A helix-borne tryptophan lines a largely hydrophobic pocket on the target, a thermonuclease family protein from Desulfovibrio, shown here as what may be a single domain. The binder is a 78-residue minibinder. All structures and binding changes below are computed predictions, and none is confirmed by measurement.

Target sequence: MQVRGLRDGVTRSVRVYGVDCPELRQPFGPEARAVTETLLRGRVVQVIPTASRRSYRREVAGVVLLDDMIVLQDALVSAGLAWVDNRFCRLAVCDLWRQHQADARMARRGLWAAENPVPPWQWRKMRRHARAGTREPAATGEAPQKRKMNR

Starting binder: MLLKLLRKLFEKASKVRGERVGDELIIYFIYDGKPERIILRFDLDDPEDRKLMKEVNLLVIPAMYGVSPDDTYEAVYE

Computed backbone of the complex, before any changes:
Amino acid sequence: MQVRGLRDGVTRSVRVYGVDCPELRQPFGPEARAVTETLLRGRVVQVIPTASRRSYRREVAGVVLLDDMIVLQDALVSAGLAWVDNRFCRLAVCDLWRQHQADARMARRGLWAAENPVPPWQWRKMRRHARAGTREPAATGEAPQKRKMNR
Amino acid sequence: MLLKLLRKLFEKASKVRGERVGDELIIYFIYDGKPERIILRFDLDDPEDRKLMKEVNLLVIPAMYGVSPDDTYEAVYE
């Protein structure tokens, strides 16, 4: 996601810490994007840069909606629109999000309504192996999907 | 003052977590290896208490990430 700093006017690319939404072509990917857009549109956020490794293009951060103090990661996980990524989510707050993920799963919210939901990191891995080992045939003339492999 | 006390507390505490329950904010943390909690009650009809609750959350939420509130910034989604 991109944000413009209120004090310095600098646009930054921010990766949302500790959670992972379905990819755009993955089930619930468009829904997760639409909800994220609706939550953030026209609103001021607090960006909480984590000690996680920044990349040249992304700052890994917590995101808080300042009007109502809603934590973006928690809102998405609770709605069943994101997965907690246990490989990277190692802060104390992650225990809270894992509980909210379990609640969303029990309630079959969002992506948890599906029989066998596939996590986004597994989805990306499957797409990478298909591109490396075989050609994916175009269905009805569509170009194969291209994805950035940045994290 | 409450905000100064919380800043000092969160410098030494770990595993800070805030939970809003109605007009209360419950702050859990580990201090000197022991689990502790603080319960703050606010009058949500009072604008000064609503402001104070927001100011408390501005300290609690970065602490949940292990980050000083001084290292955060405000931005607009593009």

The binder's second helix places Tyr65 against target Trp97. Its fourth strand, which runs into the C-terminus, pairs with the target backbone at Gln2, Arg4, Leu6, Val45 and Val47. Each trial mutates the baseline, meaning the best binder so far.

The first trial changes tyrosine 73 to aspartate and glutamate 74 to asparagine. On the fourth strand, the tyrosine lies against target Arg12, Val47 and Pro49 and hydrogen bonds to Glu59, while the glutamate touches target Leu6 and Leu66. Predicted binding moves sharply downward. Both replacements keep only their backbone hydrogen bonds, which suggests that strand pairing needs side-chain support.

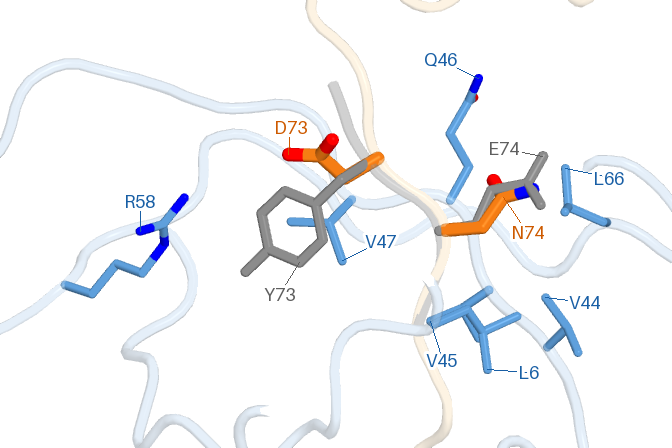
Tyrosine 73 to aspartate and glutamate 74 to asparagine near target Leu6, Val47 and Leu66, with old side chains gray, new ones orange and target residues blue. Dashes in these pictures mark polar contacts in a single prediction; the text goes by what most predictions agree on, which may be fewer bonds.

Tyrosine 73 to aspartate next accompanies lysine 15 to asparagine, at a loop position touching target Ala92. Compared with the baseline, this binder shows a large loss of predicted affinity. Asn15 finds no lasting contact. Asp73 forms a salt bridge with target Arg7, but that seems a poor exchange for the surface the ring covers.

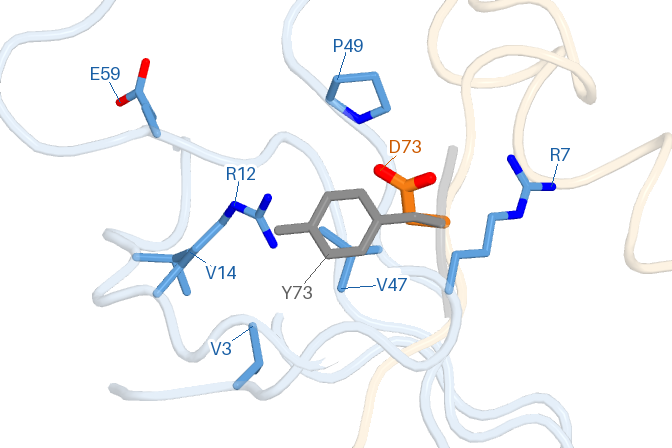
Tyrosine 73 to aspartate, with target Arg7, Arg12, Val47 and Glu59.

Two neighbours change together: glutamate 74 to leucine and alanine 75 to proline. The originals pair with the backbone of target Leu6 and Val45, respectively, and the alanine touches Val3. The computed outcome is a steep decline, with no reliable model of the complex. Proline lacks an amide hydrogen and could interrupt the pairing, though the leucine may contribute.

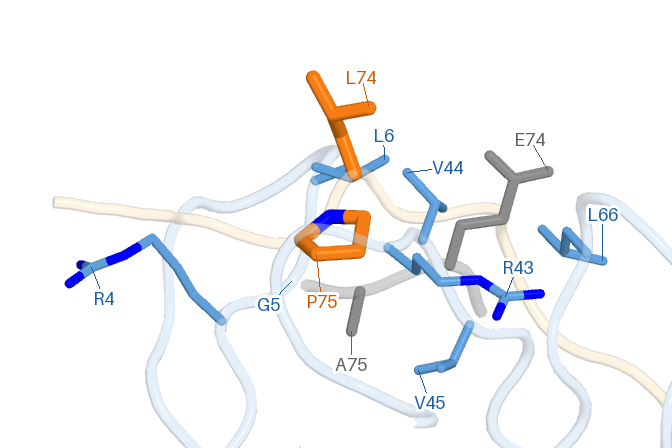
Glutamate 74 to leucine and alanine 75 to proline, overlaid on the baseline pose beside target Leu6 and Val45.

The following trial takes tyrosine 73 to methionine and glutamate 74 to serine, altering the side chains that meet target Arg12 and Leu66, respectively. The predicted direction is downward. Met73 still touches target Arg12 and Val47 but misses Pro49 and Glu59. Ser74 trades the Leu66 contact for a hydrogen bond to target Gln46. A flexible hydrophobic chain probably replaces only part of what tyrosine offers.

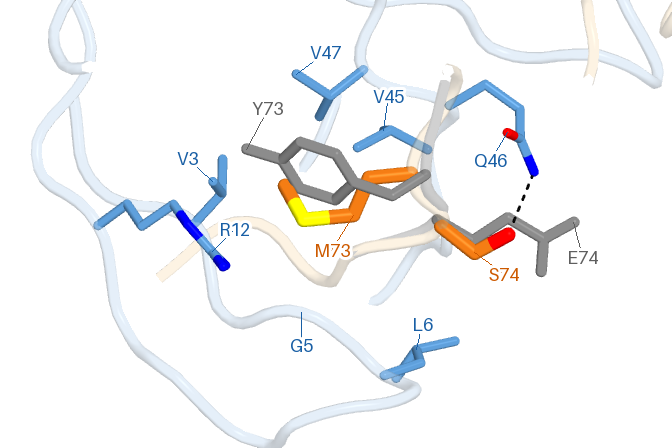
Tyrosine 73 to methionine and glutamate 74 to serine, with target Leu6, Arg12, Gln46 and Val47.

Threonine 72 to serine is paired with tyrosine 77 to valine. The threonine, just before the fourth strand, hydrogen bonds to target Gln46 and touches Ile48. The tyrosine meets target Met1 and Leu40 and hydrogen bonds to Glu37. Modelled affinity falls below the baseline. Ser72 preserves its contacts while Val77 reaches only Leu40, making the missing ring the likelier cause.

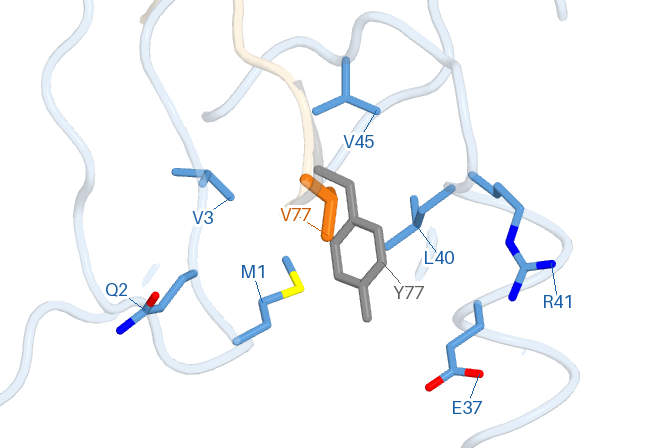
Tyrosine 77 to valine, with target Met1, Glu37 and Leu40.

Next come leucine 58 to isoleucine, where the second helix rests on target Met69, and tyrosine 73 to leucine, at the ring beside target Pro49 and Glu59. Binding is expected to decline. Ile58 shifts to target Gln46 and Leu66. Leu73 touches target Arg12 and Tyr56 but, like methionine, misses Pro49 and Glu59, again suggesting that hydrophobicity alone is insufficient there.

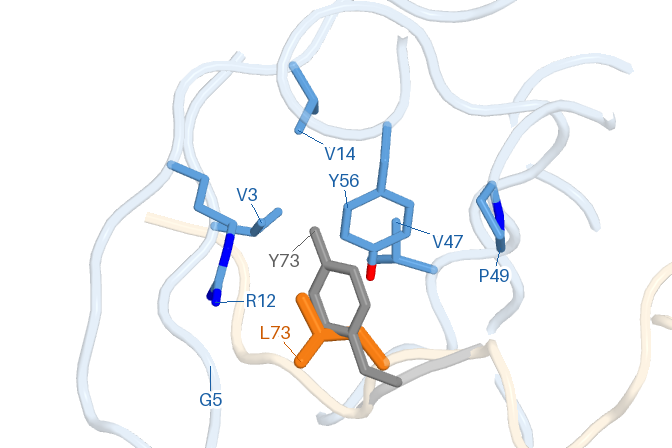
Tyrosine 73 to leucine, with target Arg12, Val47, Pro49 and Tyr56.

Lysine 54 to glutamate comes with valine 76 to threonine. The helical lysine hydrogen bonds to the backbone of target Leu66 and touches Met69, while the strand valine pairs with target Arg4 and touches Leu6. The computed direction is downward. Glu54 loses the lysine's contacts and only grazes target Asp67, a like charge. Thr76 keeps the pairing but leaves Leu6, so either mutation could be responsible.

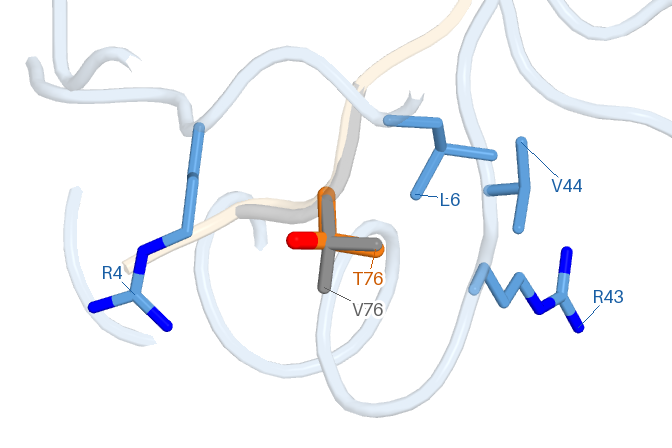
Valine 76 to threonine, with target Arg4 and Leu6.

Another trial enlarges two residues: asparagine 57 to tryptophan, on the helix against target Met69, and alanine 75 to leucine, on the strand against target Val3. Predicted affinity drops far below the baseline, and the binder cannot be placed with confidence. Crowding at either position is plausible, but there are no dependable contacts to check.

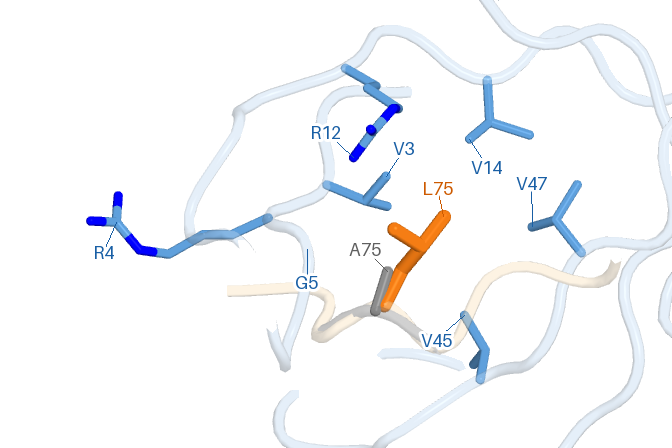
Alanine 75 to leucine, with target Val3, Val14, Val45 and Val47.

Two loop positions follow, with lysine 15 to arginine and aspartate 71 to serine. The lysine touches target Ala92, and the aspartate only brushes target Pro49. The modelled outcome is a large decline. Arg15 has no stable partner and Ser71 remains marginal. Binder Lys54 and Asn57 also leave target Met69, but the local changes do not explain so large an effect.

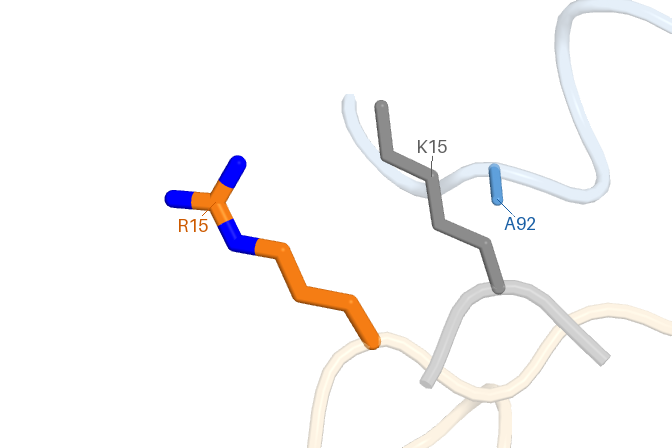
Lysine 15 to arginine, with target Ala92.

Threonine 72 to valine and tyrosine 77 to phenylalanine remove the hydroxyls that bond to target Gln46 and Glu37, respectively. Predicted binding goes down. Val72 still touches Gln46 but loses Ile48, while Phe77 settles among target Met1, Val3, Leu40, Val45 and Val63. The added hydrophobic contact apparently fails to offset the losses, though the two hydroxyls cannot be judged separately.

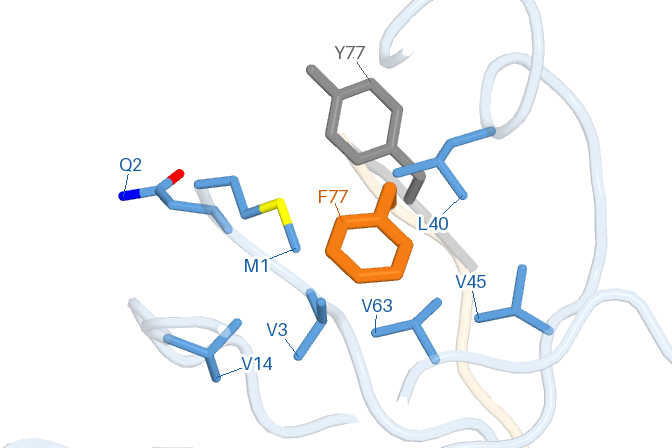
Tyrosine 77 to phenylalanine, with target Met1, Val3, Leu40, Val45 and Val63.

Valine 67 to methionine and threonine 72 to tyrosine both alter the loop between the second helix and fourth strand, where the originals touch target Ile48. Against the baseline, the computed loss of affinity is large. No trustworthy bound arrangement emerges, perhaps because the loop sits too close to the target for bulkier side chains.

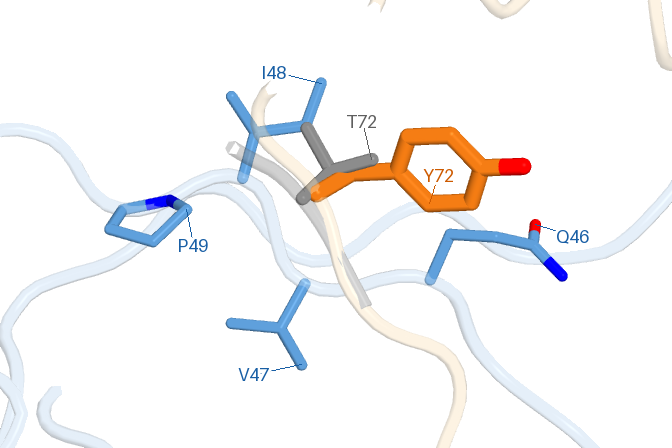
Threonine 72 to tyrosine, with target Gln46, Ile48 and Pro49.

The next pair is arginine 17 to isoleucine and glutamate 78 to glutamine. The arginine, on the first strand, touches target Leu96. The terminal glutamate pairs with target Gln2 and forms a salt bridge with Arg4. The predicted outcome is a large improvement, and both mutations enter the baseline. Ile17 contacts target Ala92 as well as Leu96, while Gln78 keeps the backbone pairing without the salt bridge. A nonpolar side chain plausibly suits that hydrophobic helix face better than arginine, although neither mutation is tested alone.

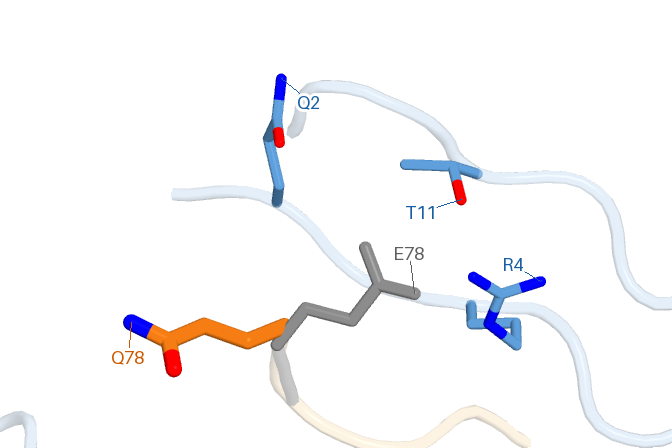
Glutamate 78 to glutamine, with target Gln2 and Arg4.

On this baseline, lysine 15 to arginine, beside target Ala92, joins leucine 58 to phenylalanine, beside target Met69. The modelled direction is downward. Arg15 now keeps Ala92 and adds a salt bridge to target Asp95, while Phe58 moves to target Gln46 and Leu66. The ring may fit the helix interface less well, but the contacts give no clear explanation.

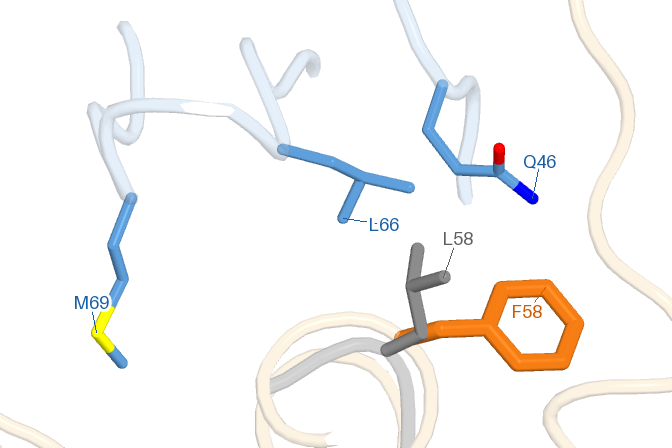
Leucine 58 to phenylalanine, with target Gln46, Leu66 and Met69.

Isoleucine 17 to valine, against target Ala92 and Leu96, is combined with tyrosine 65 to phenylalanine. That tyrosine sits among target Tyr17, Ile48, Gly62, Leu91 and Trp97 and hydrogen bonds to Gln73. Predicted affinity rises above the baseline, and both mutations are carried forward. Val17 adds target Val93. Phe65 gives up the hydrogen bond but retains the pocket contacts and adds target Thr50 and Val71. The mostly nonpolar pocket may prefer a ring without a hydroxyl, though the valine could share the credit.

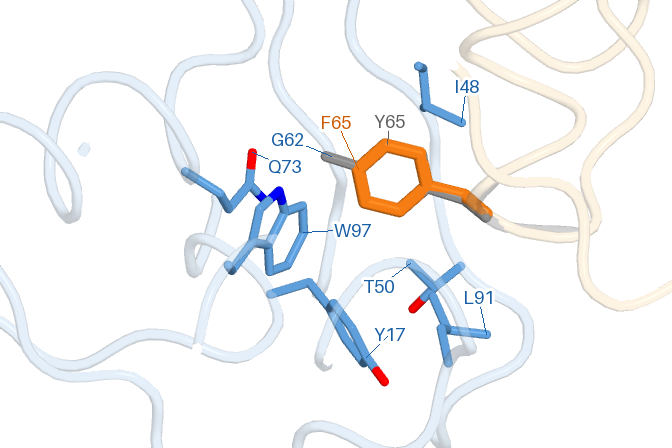
Tyrosine 65 to phenylalanine, with target Tyr17, Ile48, Gln73, Leu91 and Trp97.

Two helix positions then change: leucine 58 to tyrosine and proline 62 to isoleucine. The originals touch target Met69 and Ile48, respectively. Binding is predicted to decline steeply. Tyr58 scarcely reaches target Gln46, Ile62 makes no persistent contact, and binder Ile61 loses target Val64 and Val71. Bulkier residues and the loss of proline's bend may change how the helix sits.

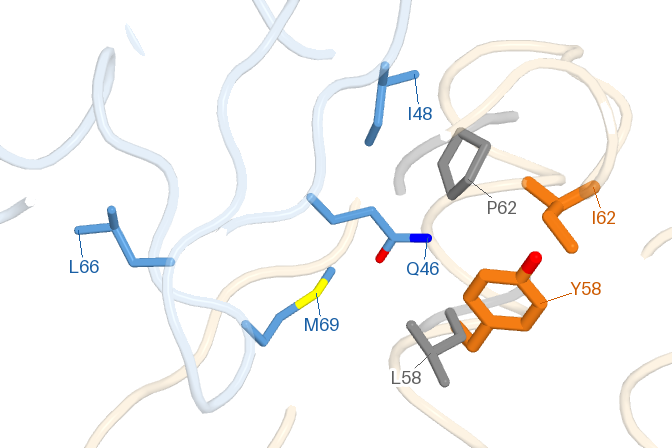
Leucine 58 to tyrosine and proline 62 to isoleucine, with target Gln46, Ile48, Leu66 and Met69.

Glutamate 19 to arginine, on the first strand against target Leu96, accompanies glutamate 74 to aspartate, against target Leu6 and Leu66. Computed binding stays about level, and the baseline is retained. Arg19 still touches Leu96, and Asp74 keeps its pairing and contact with Leu6 while losing Leu66. Unless the effects cancel, neither the charge at binder position 19 nor that Leu66 contact seems important.

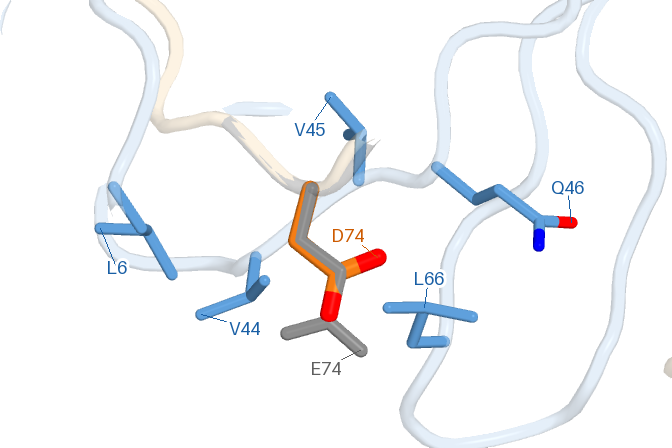
Glutamate 74 to aspartate, with target Leu6, Gln46 and Leu66.

Phenylalanine 65 to glutamine alters the residue in the target's Trp97 pocket, and threonine 72 to tyrosine replaces the partner of target Gln46 and Ile48. Relative to the baseline, predicted affinity falls sharply, and the model offers no convincing complex. Glutamine would put a polar group in a hydrophobic pocket, but the earlier Tyr72 variant also lacks a reliable pose, so either mutation might suffice.

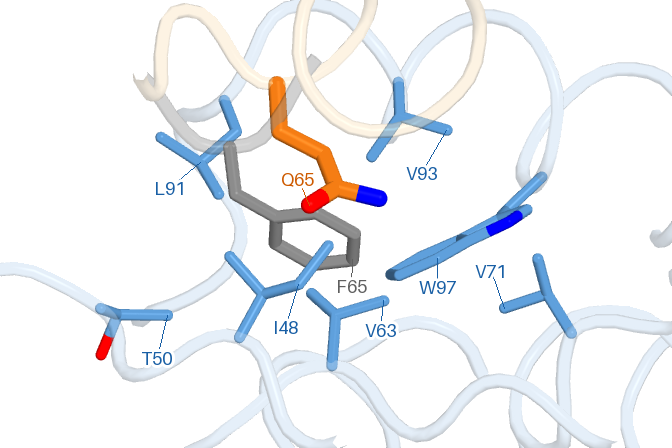
Phenylalanine 65 to glutamine, with target Ile48, Val71, Leu91 and Trp97.

The best design differs from the start by arginine 17 to valine, tyrosine 65 to phenylalanine and glutamate 78 to glutamine. Its predicted binding is far better, and its interface is modelled with confidence.

Final binder: MLLKLLRKLFEKASKVVGERVGDELIIYFIYDGKPERIILRFDLDDPEDRKLMKEVNLLVIPAMFGVSPDDTYEAVYQ

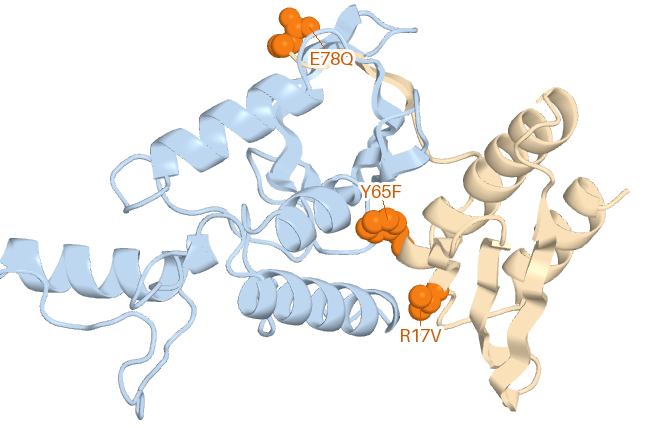
The final complex, with the target pale blue, the binder pale orange and side chains that differ from the start as orange spheres.

For this target, the predictions favor a binder that combines strand pairing with hydrophobic contact. They favor phenylalanine at binder position 65, in the pocket around target Ile48, Leu91 and Trp97, and a branched nonpolar residue at position 17, against target Ala92, Val93 and Leu96. Along the paired strand, the preferred binder residues are Tyr73, spanning target Arg12, Pro49 and Glu59, a small Ala75, a nonpolar Val76, and Tyr77 beside target Leu40. Binder positions 19 and 74 appear to allow some variation, and position 78 need not be charged.

Because every trial changes two residues, the cautions are also inferences. The predictions favor keeping binder Lys54, Leu58 and Pro62 on the helix and a compact Thr72 in the loop. They weigh against proline in the paired strand, extra bulk at binder positions 57, 58, 67, 72 and 75, a polar replacement for the ring at 65, and giving up the tyrosine at 73.